# Antibody mutations against a bacterial VOC domain-containing protein

The target is a bacterial VOC domain-containing protein.

Target sequence: MKINFKRIDHIQICIPENKEDEAKRFYIDTLGLREIPKPDYLKVNGGFWLEIADIQLHIGVEKDVAVSKRHPAFEIDQLLAVKEYLISKRISIKEDKPIPGFERFSLYDPFGNRIELLERMTK

Starting antibody Fv, with its heavy (HC) and light (LC) chains each numbered sequentially: VH: QVQLQQWGAGLLKPSETLSLTCAVYGGSLSGDYWSWIRQPPGKGLEWIGEINHKGDTNYNPSLKSRVTMSVDTSKNQFSLKVSSVTAADTAVYFCARAAEFSRIIDVWGKGTTVTVSS VL: QSVLTQPPSASGTPGQRVSISCSGSSSKLEGAVVWWYQQLPGTAPKLLIFNDFLRPSGVPDRFSGSKSGTSASLAISGLRSEDEADYYCAARDYQGRVVVFGTGTKVTVL

Folding the sequences together gives this model.
Amino acid sequence: MKINFKRIDHIQICIPENKEDEAKRFYIDTLGLREIPKPDYLKVNGGFWLEIADIQLHIGVEKDVAVSKRHPAFEIDQLLAVKEYLISKRISIKEDKPIPGFERFSLYDPFGNRIELLERMTK
Amino acid sequence: QVQLQQWGAGLLKPSETLSLTCAVYGGSLSGDYWSWIRQPPGKGLEWIGEINHKGDTNYNPSLKSRVTMSVDTSKNQFSLKVSSVTAADTAVYFCARAAEFSRIIDVWGKGTTVTVSS
Amino acid sequence: QSVLTQPPSASGTPGQRVSISCSGSSSKLEGAVVWWYQQLPGTAPKLLIFNDFLRPSGVPDRFSGSKSGTSASLAISGLRSEDEADYYCAARDYQGRVVVFGTGTKVTVL
Repeated sequence: MKINFKRIDHIQICIPENKEDEAKRFYIDTLGLREIPKPDYLKVNGGFWLEIADIQLHIGVEKDVAVSKRHPAFEIDQLLAVKEYLISKRISIKEDKPIPGFERFSLYDPFGNRIELLERMTK
Repeated sequence: QVQLQQWGAGLLKPSETLSLTCAVYGGSLSGDYWSWIRQPPGKGLEWIGEINHKGDTNYNPSLKSRVTMSVDTSKNQFSLKVSSVTAADTAVYFCARAAEFSRIIDVWGKGTTVTVSS
Repeated sequence: QSVLTQPPSASGTPGQRVSISCSGSSSKLEGAVVWWYQQLPGTAPKLLIFNDFLRPSGVPDRFSGSKSGTSASLAISGLRSEDEADYYCAARDYQGRVVVFGTGTKVTVL
């Protein structure tokens, strides 16, 4: 049997308990993501759901957020201007080793979650 | 643009409670985290803890049992108390701002010298 | 508890390059952002480097930071007498919810 993977439906990033307001200031107010409805029966778990490009980003809650090199990567436009914007908002930035055909860097949310942003370079 | 002004009693006897206050000018308490750091004479920096405008705290585990921080949003101030002081608590105490999002400590008060008599 | 270890001292003559290391456990430094402070005698620390290598406005470009694996480094090129100070690295331990300062390095200009 061969699994027919169709698309990524969502990615989850976890934050500590009782930090939804800080996360919304970061993901909604600063990154500009739009909040989408979460089913009522899941609201007891805390967190909130966002739209990002053509998929969803789920902000989940866990007691102790583990810090690791694990991260999602999102393709964007205007990478340098976005980087300058994020630095102006005092967001932590990490330079990443280059990938041929791309420029990229990572940012960290207030809880230590790493998010990579990249742009395809066209000639 | 954010500036910090700190004050409090500088000479204490053993077993007393250290009490320091820091006022924030050029910004509000909301968003950022507000920190206390101390430096014993001739020694390095030791982070004591942090507080946000809602009163959420994180403390250095080595000091947690004796430390209480508080915030007064109406005065735009935050405070530190250290109970049961000894000579080991003699230090310069700094208040500081940990910036929103990055939480990098980027603005410092001038320091308050606290001496605990032997 | 995490510890960020620095050499206790470093020295150079005017115009030379001085480097200061900052090392800790590999998992915490590899996933962490390091920042650096300059503390002139009798003053509060001043942010010198953030995000491993970025300089705040007003910090001369002869101060540079780098990070590789378990180690971060501050370099001072074109050493000047006014650079005689104590230098501290720092990082946030997100898992322990604390800030950790390095042990400190006294830089002497000969």

All structures and effects on binding here are computed rather than measured, and they may be mistaken.

## 1. HC N52D

What does a negative charge in CDR-H2, HC N52D, do to binding? The calculation sees essentially no change. HC N52 only grazes target K19, whereas the aspartate forms a salt bridge with it, and a few contacts shift elsewhere. That lysine already pairs with HC D56, so another acidic partner may add little. We keep the starting design.

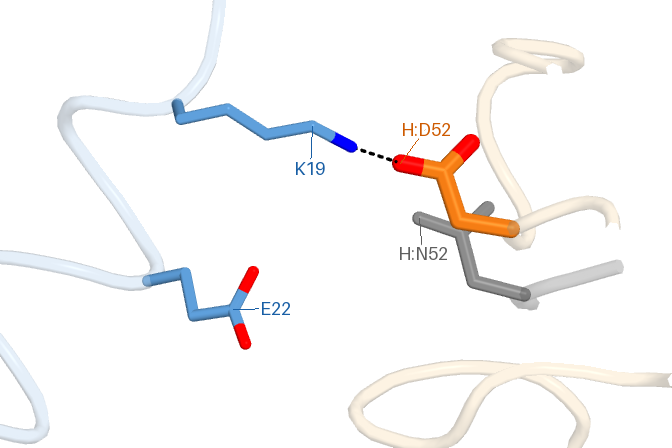
HC N52D beside target K19 and E22, with the old side chain in gray, the new one in orange and target residues in blue. Dashes in these pictures mark polar contacts in a single prediction; the text counts only contacts that most of the models share.

## 2. HC F101V

How does a smaller hydrophobic residue fare in CDR-H3, with HC F101V? It is strongly disfavored by the calculation. The phenylalanine rests against target R25, F26, T30, I91 and P110, a mostly nonpolar patch. Valine probably cannot fill the same space, but this candidate has no reliable bound structure in which to check. Phenylalanine stays.

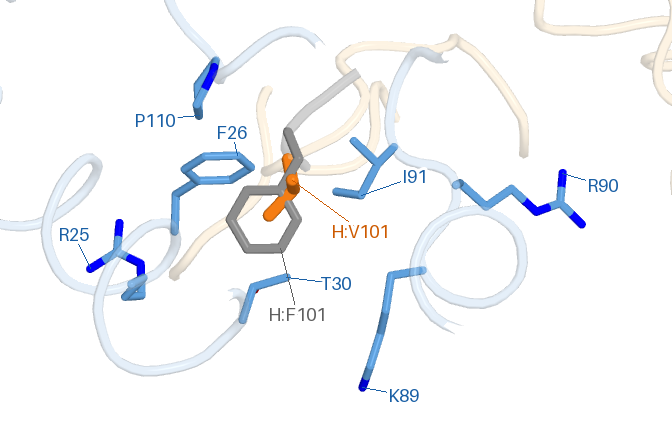
HC F101V with target R25, F26, T30, I91 and P110 among the surrounding residues.

## 3. HC S102Y

And if the next residue grows, through HC S102Y? By the model, this candidate is less likely to bind. The serine hydrogen-bonds to the backbone of target R90, in part through its own backbone. Such a close approach may leave little room for an aromatic ring, although the model cannot place the mutant with confidence. We retain serine.

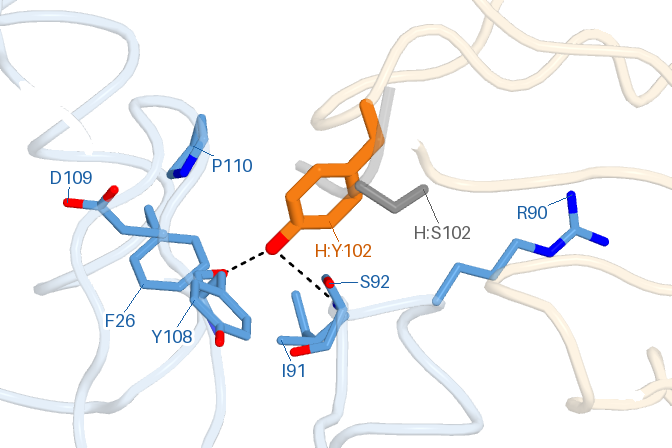
HC S102Y near target residues including R90, I91, S92 and Y108.

## 4. LC N51R

What happens when LC N51R puts a long, positive side chain in CDR-L2? The mutation is predicted to diminish binding sharply. The compact asparagine lies against target S92 and I93. Arginine could crowd that stretch, but its modelled position is too uncertain to tell. The starting design is still the best so far.

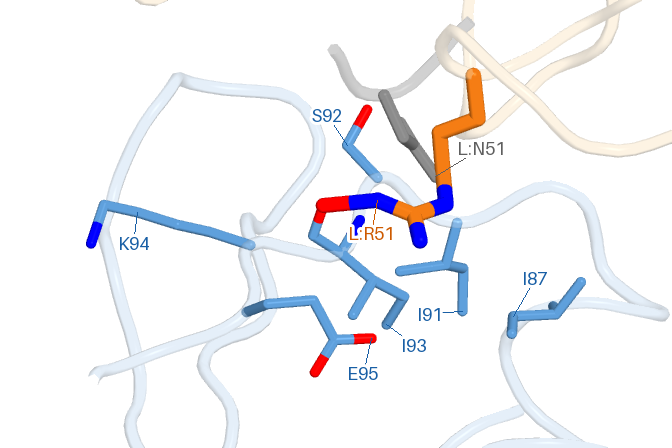
LC N51R alongside target I87 and the stretch from I91 to E95.

## 5. LC G31N

Does it matter if a CDR-L1 glycine acquires a side chain, as in LC G31N? Yes, the calculation favors it. Glycine only brushes target V67 and Y108. Asparagine settles against target S68 and K69 and makes a backbone hydrogen bond to Y108, while LC Y94 loses contact with target V67. A small polar group seems to suit this partly polar loop, and we carry LC G31N forward.

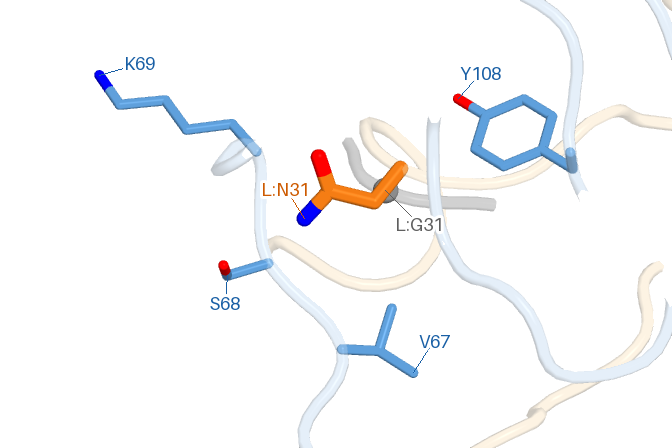
LC G31N with target V67, S68, K69 and Y108.

## 6. LC K28F

What would you expect from LC K28F, which trades a charge for a ring in the same loop? It is predicted to boost binding. Neither residue makes lasting contact with the target, though LC N31 now leans on target V67. The effect may be indirect, perhaps through the shape of CDR-L1. LC K28F joins the best design so far.

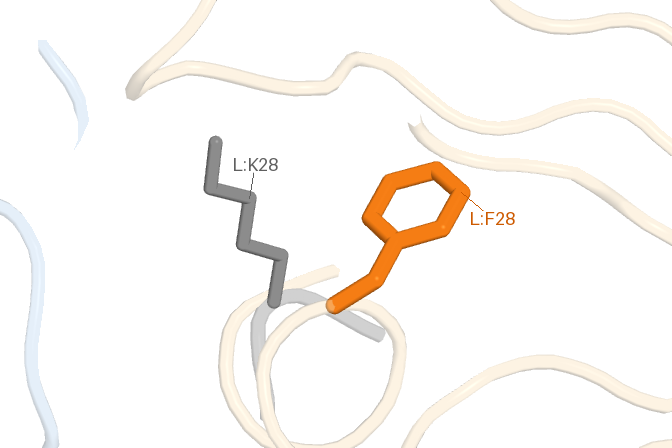
LC K28F, with no target residue near enough to be shown.

## 7. LC F53Y

How much difference does an added hydroxyl make in CDR-L2, with LC F53Y? This candidate is about as likely to bind as the best design so far, by the model. Both rings lie against target E95, and tyrosine also hydrogen-bonds to it. The new bond may only repay the cost of taking those polar groups out of water. We stay with phenylalanine.

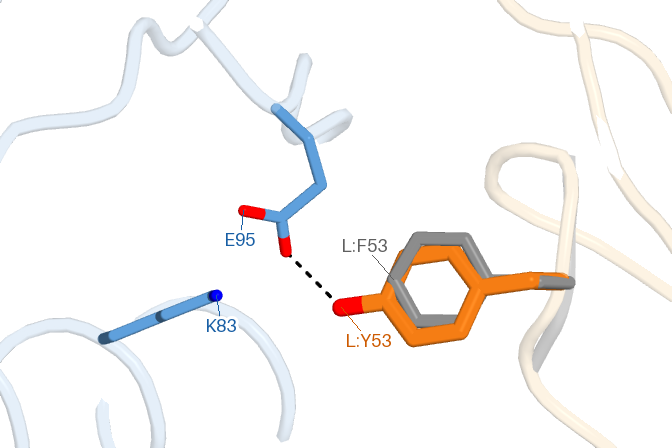
LC F53Y near target K83 and E95.

## 8. LC V33I

What about one more carbon in CDR-L1, through LC V33I? The calculation disfavors it. In the best design so far, the valine touches target S92, whereas isoleucine meets Y108 instead. Farther away, HC K54 and HC R103 lose their salt bridges to target D21 and E22, and HC F101 loses contact with target P110. The extra bulk may nudge the whole antibody out of position, so valine remains.

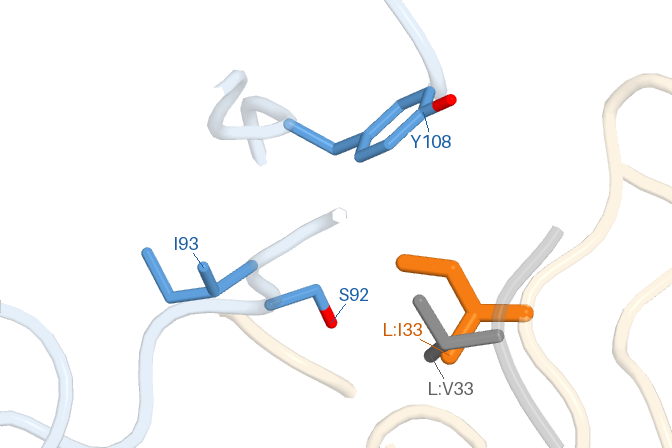
LC V33I with target S92, I93 and Y108.

## 9. LC A32L

How does the neighboring position respond to LC A32L? By the model, binding becomes far less likely. Alanine skims target Y108, and leucine does little more than skim V67 and Y108. LC N31 picks up a backbone hydrogen bond to target Y108 but leaves V67, and the salt bridge from HC R103 to target E22 disappears. Leucine may be bulky enough to distort the loop, and we set it aside.

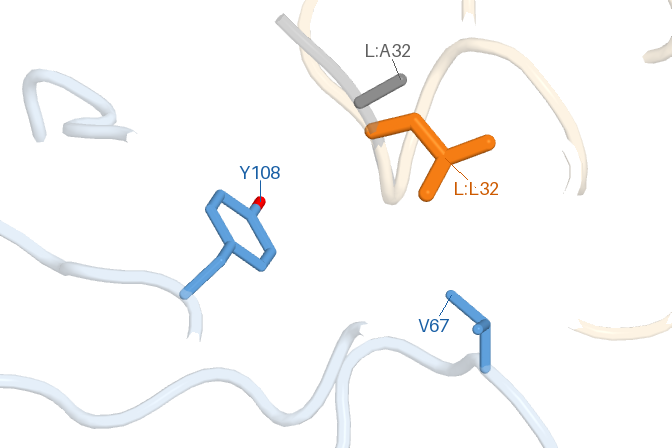
LC A32L beside target V67 and Y108.

## 10. LC A32T

And threonine at that position, LC A32T? This mutation is favored by the calculation. Like alanine, threonine hardly touches target Y108, but LC Q95 in CDR-L3 gains a hydrogen bond to the backbone of target V65. Shorter and more polar than leucine, threonine may support the neighboring loops without crowding them. We keep it alongside LC G31N and LC K28F.

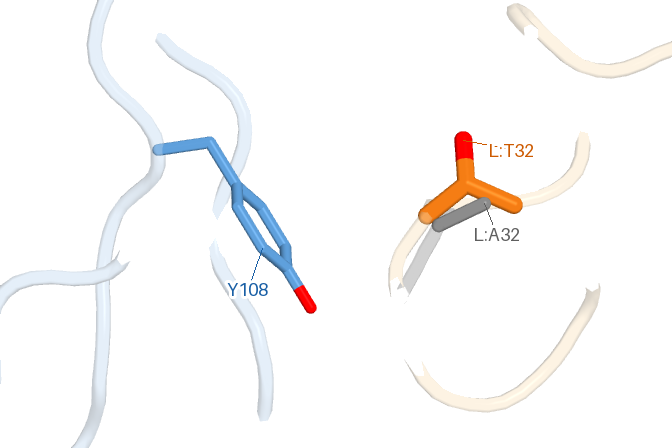
LC A32T beside target Y108.

## 11. HC F101I

What does isoleucine do in CDR-H3, with HC F101I? Predicted binding falls steeply. Isoleucine retains the ring's contacts with target R25, F26 and I91 but misses T30 and P110. Its neighbors gain some packing on target R25 and R90, while HC S102 loses a hydrogen bond to the R90 backbone. Taken with the valine result, this suggests that the patch needs the breadth of a ring as well as hydrophobicity. Phenylalanine keeps its place.

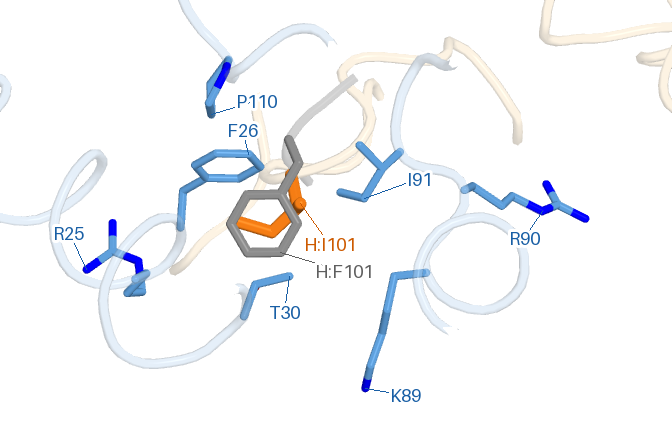
HC F101I among target residues including R25, F26, T30, I91 and P110.

## 12. LC E30R

What follows from reversing a charge in CDR-L1, with LC E30R? The reversal is predicted to diminish binding. Both residues hydrogen-bond to target Y108 through their backbone, and the visible loss is the contact between LC V33 and target S92. These contacts do not clearly explain the outcome. We keep glutamate.

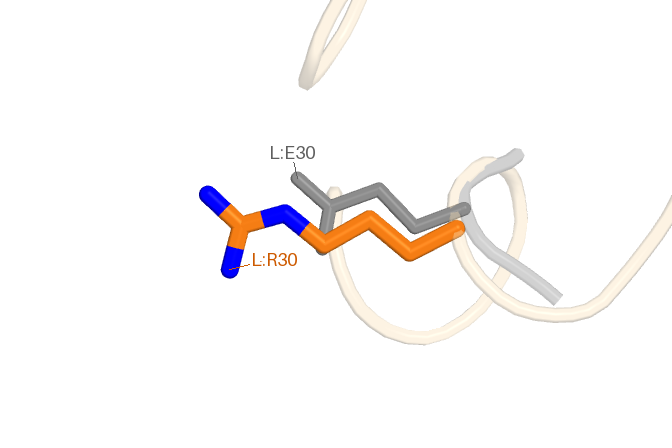
LC E30R, with no target residue within drawing range.

## 13. LC N31D

Are an amide and an acid interchangeable in LC N31D? The calculation disfavors the acid. Asparagine now packs against target V67 and S68, while aspartate makes only glancing contact with S68, K69 and Y108. No salt bridge forms despite the nearby lysine. Since the two side chains are similar in size, the cost of stripping water from a charge is a plausible cause. Asparagine stays.

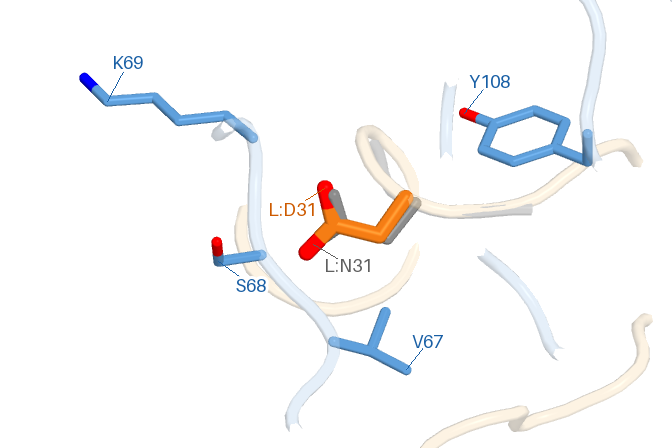
LC N31D with target V67, S68, K69 and Y108.

## 14. LC N51R

How does LC N51R fare now that CDR-L1 has changed? It again makes binding far less likely, by the model. Here asparagine hydrogen-bonds to the backbone of target I91 and I93 and rests on S92. Arginine preserves the I91 and S92 contacts but gives up the bond to I93. HC F101, LC V33 and LC R97 also lose their packing on target P110, S92 and P16, respectively, as though the long side chain were prying the surfaces apart. We retain asparagine.

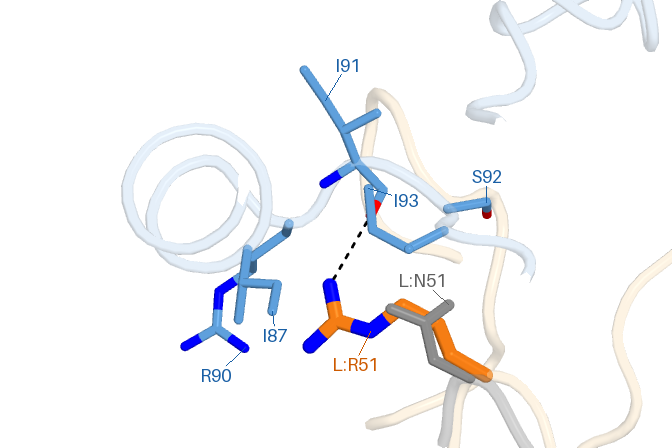
LC N51R near target I87, R90, I91, S92 and I93.

## What does this target want from a binder?

The best design overall carries LC K28F, LC G31N and LC A32T, all in CDR-L1. The calculation strongly favors it over the start and models its interface with confidence.

Final sequence: VH: QVQLQQWGAGLLKPSETLSLTCAVYGGSLSGDYWSWIRQPPGKGLEWIGEINHKGDTNYNPSLKSRVTMSVDTSKNQFSLKVSSVTAADTAVYFCARAAEFSRIIDVWGKGTTVTVSS VL: QSVLTQPPSASGTPGQRVSISCSGSSSFLENTVVWWYQQLPGTAPKLLIFNDFLRPSGVPDRFSGSKSGTSASLAISGLRSEDEADYYCAARDYQGRVVVFGTGTKVTVL

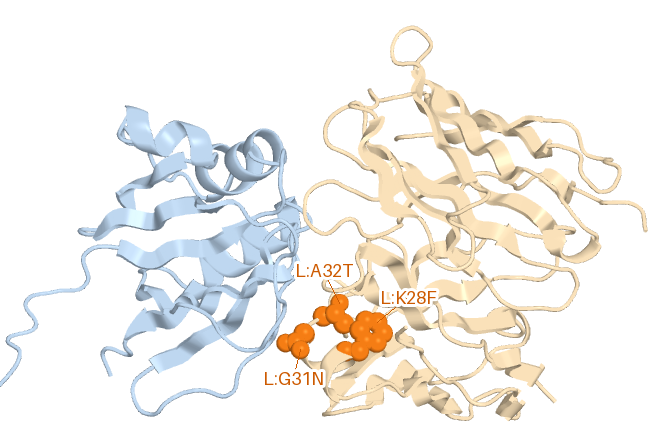
The final complex, with the target in pale blue, the antibody in pale orange and the side chains that differ from the start as orange spheres.

On the heavy chain, the predictions favor a broad aromatic ring at HC 101, against target R25, F26, T30, I91 and P110, and a small serine at HC 102 beside the target R90 backbone. Salt bridges flank this center, from HC D56, E100 and D106 to target K19, R25 and R90, respectively.

On the light chain, they favor compact, neutral amides at LC 51, along target I91 to I93, and at LC 31, against V67 and S68. Valine suits LC 33, near target S92 and Y108, while LC Y94, never varied here, covers V67, Y108, F111 and G112. Phenylalanine at LC 28 and threonine at LC 32 are preferred despite little or no direct contact.

The predictions argue against smaller branched residues at HC 101, tyrosine at HC 102, leucine at LC 32, isoleucine at LC 33, aspartate at LC 31 and arginine at LC 30 or LC 51. An extra salt bridge to target K19 or hydrogen bond to E95 brings no clear computed gain, so close fit appears to count for more than added polar bonds at those sites.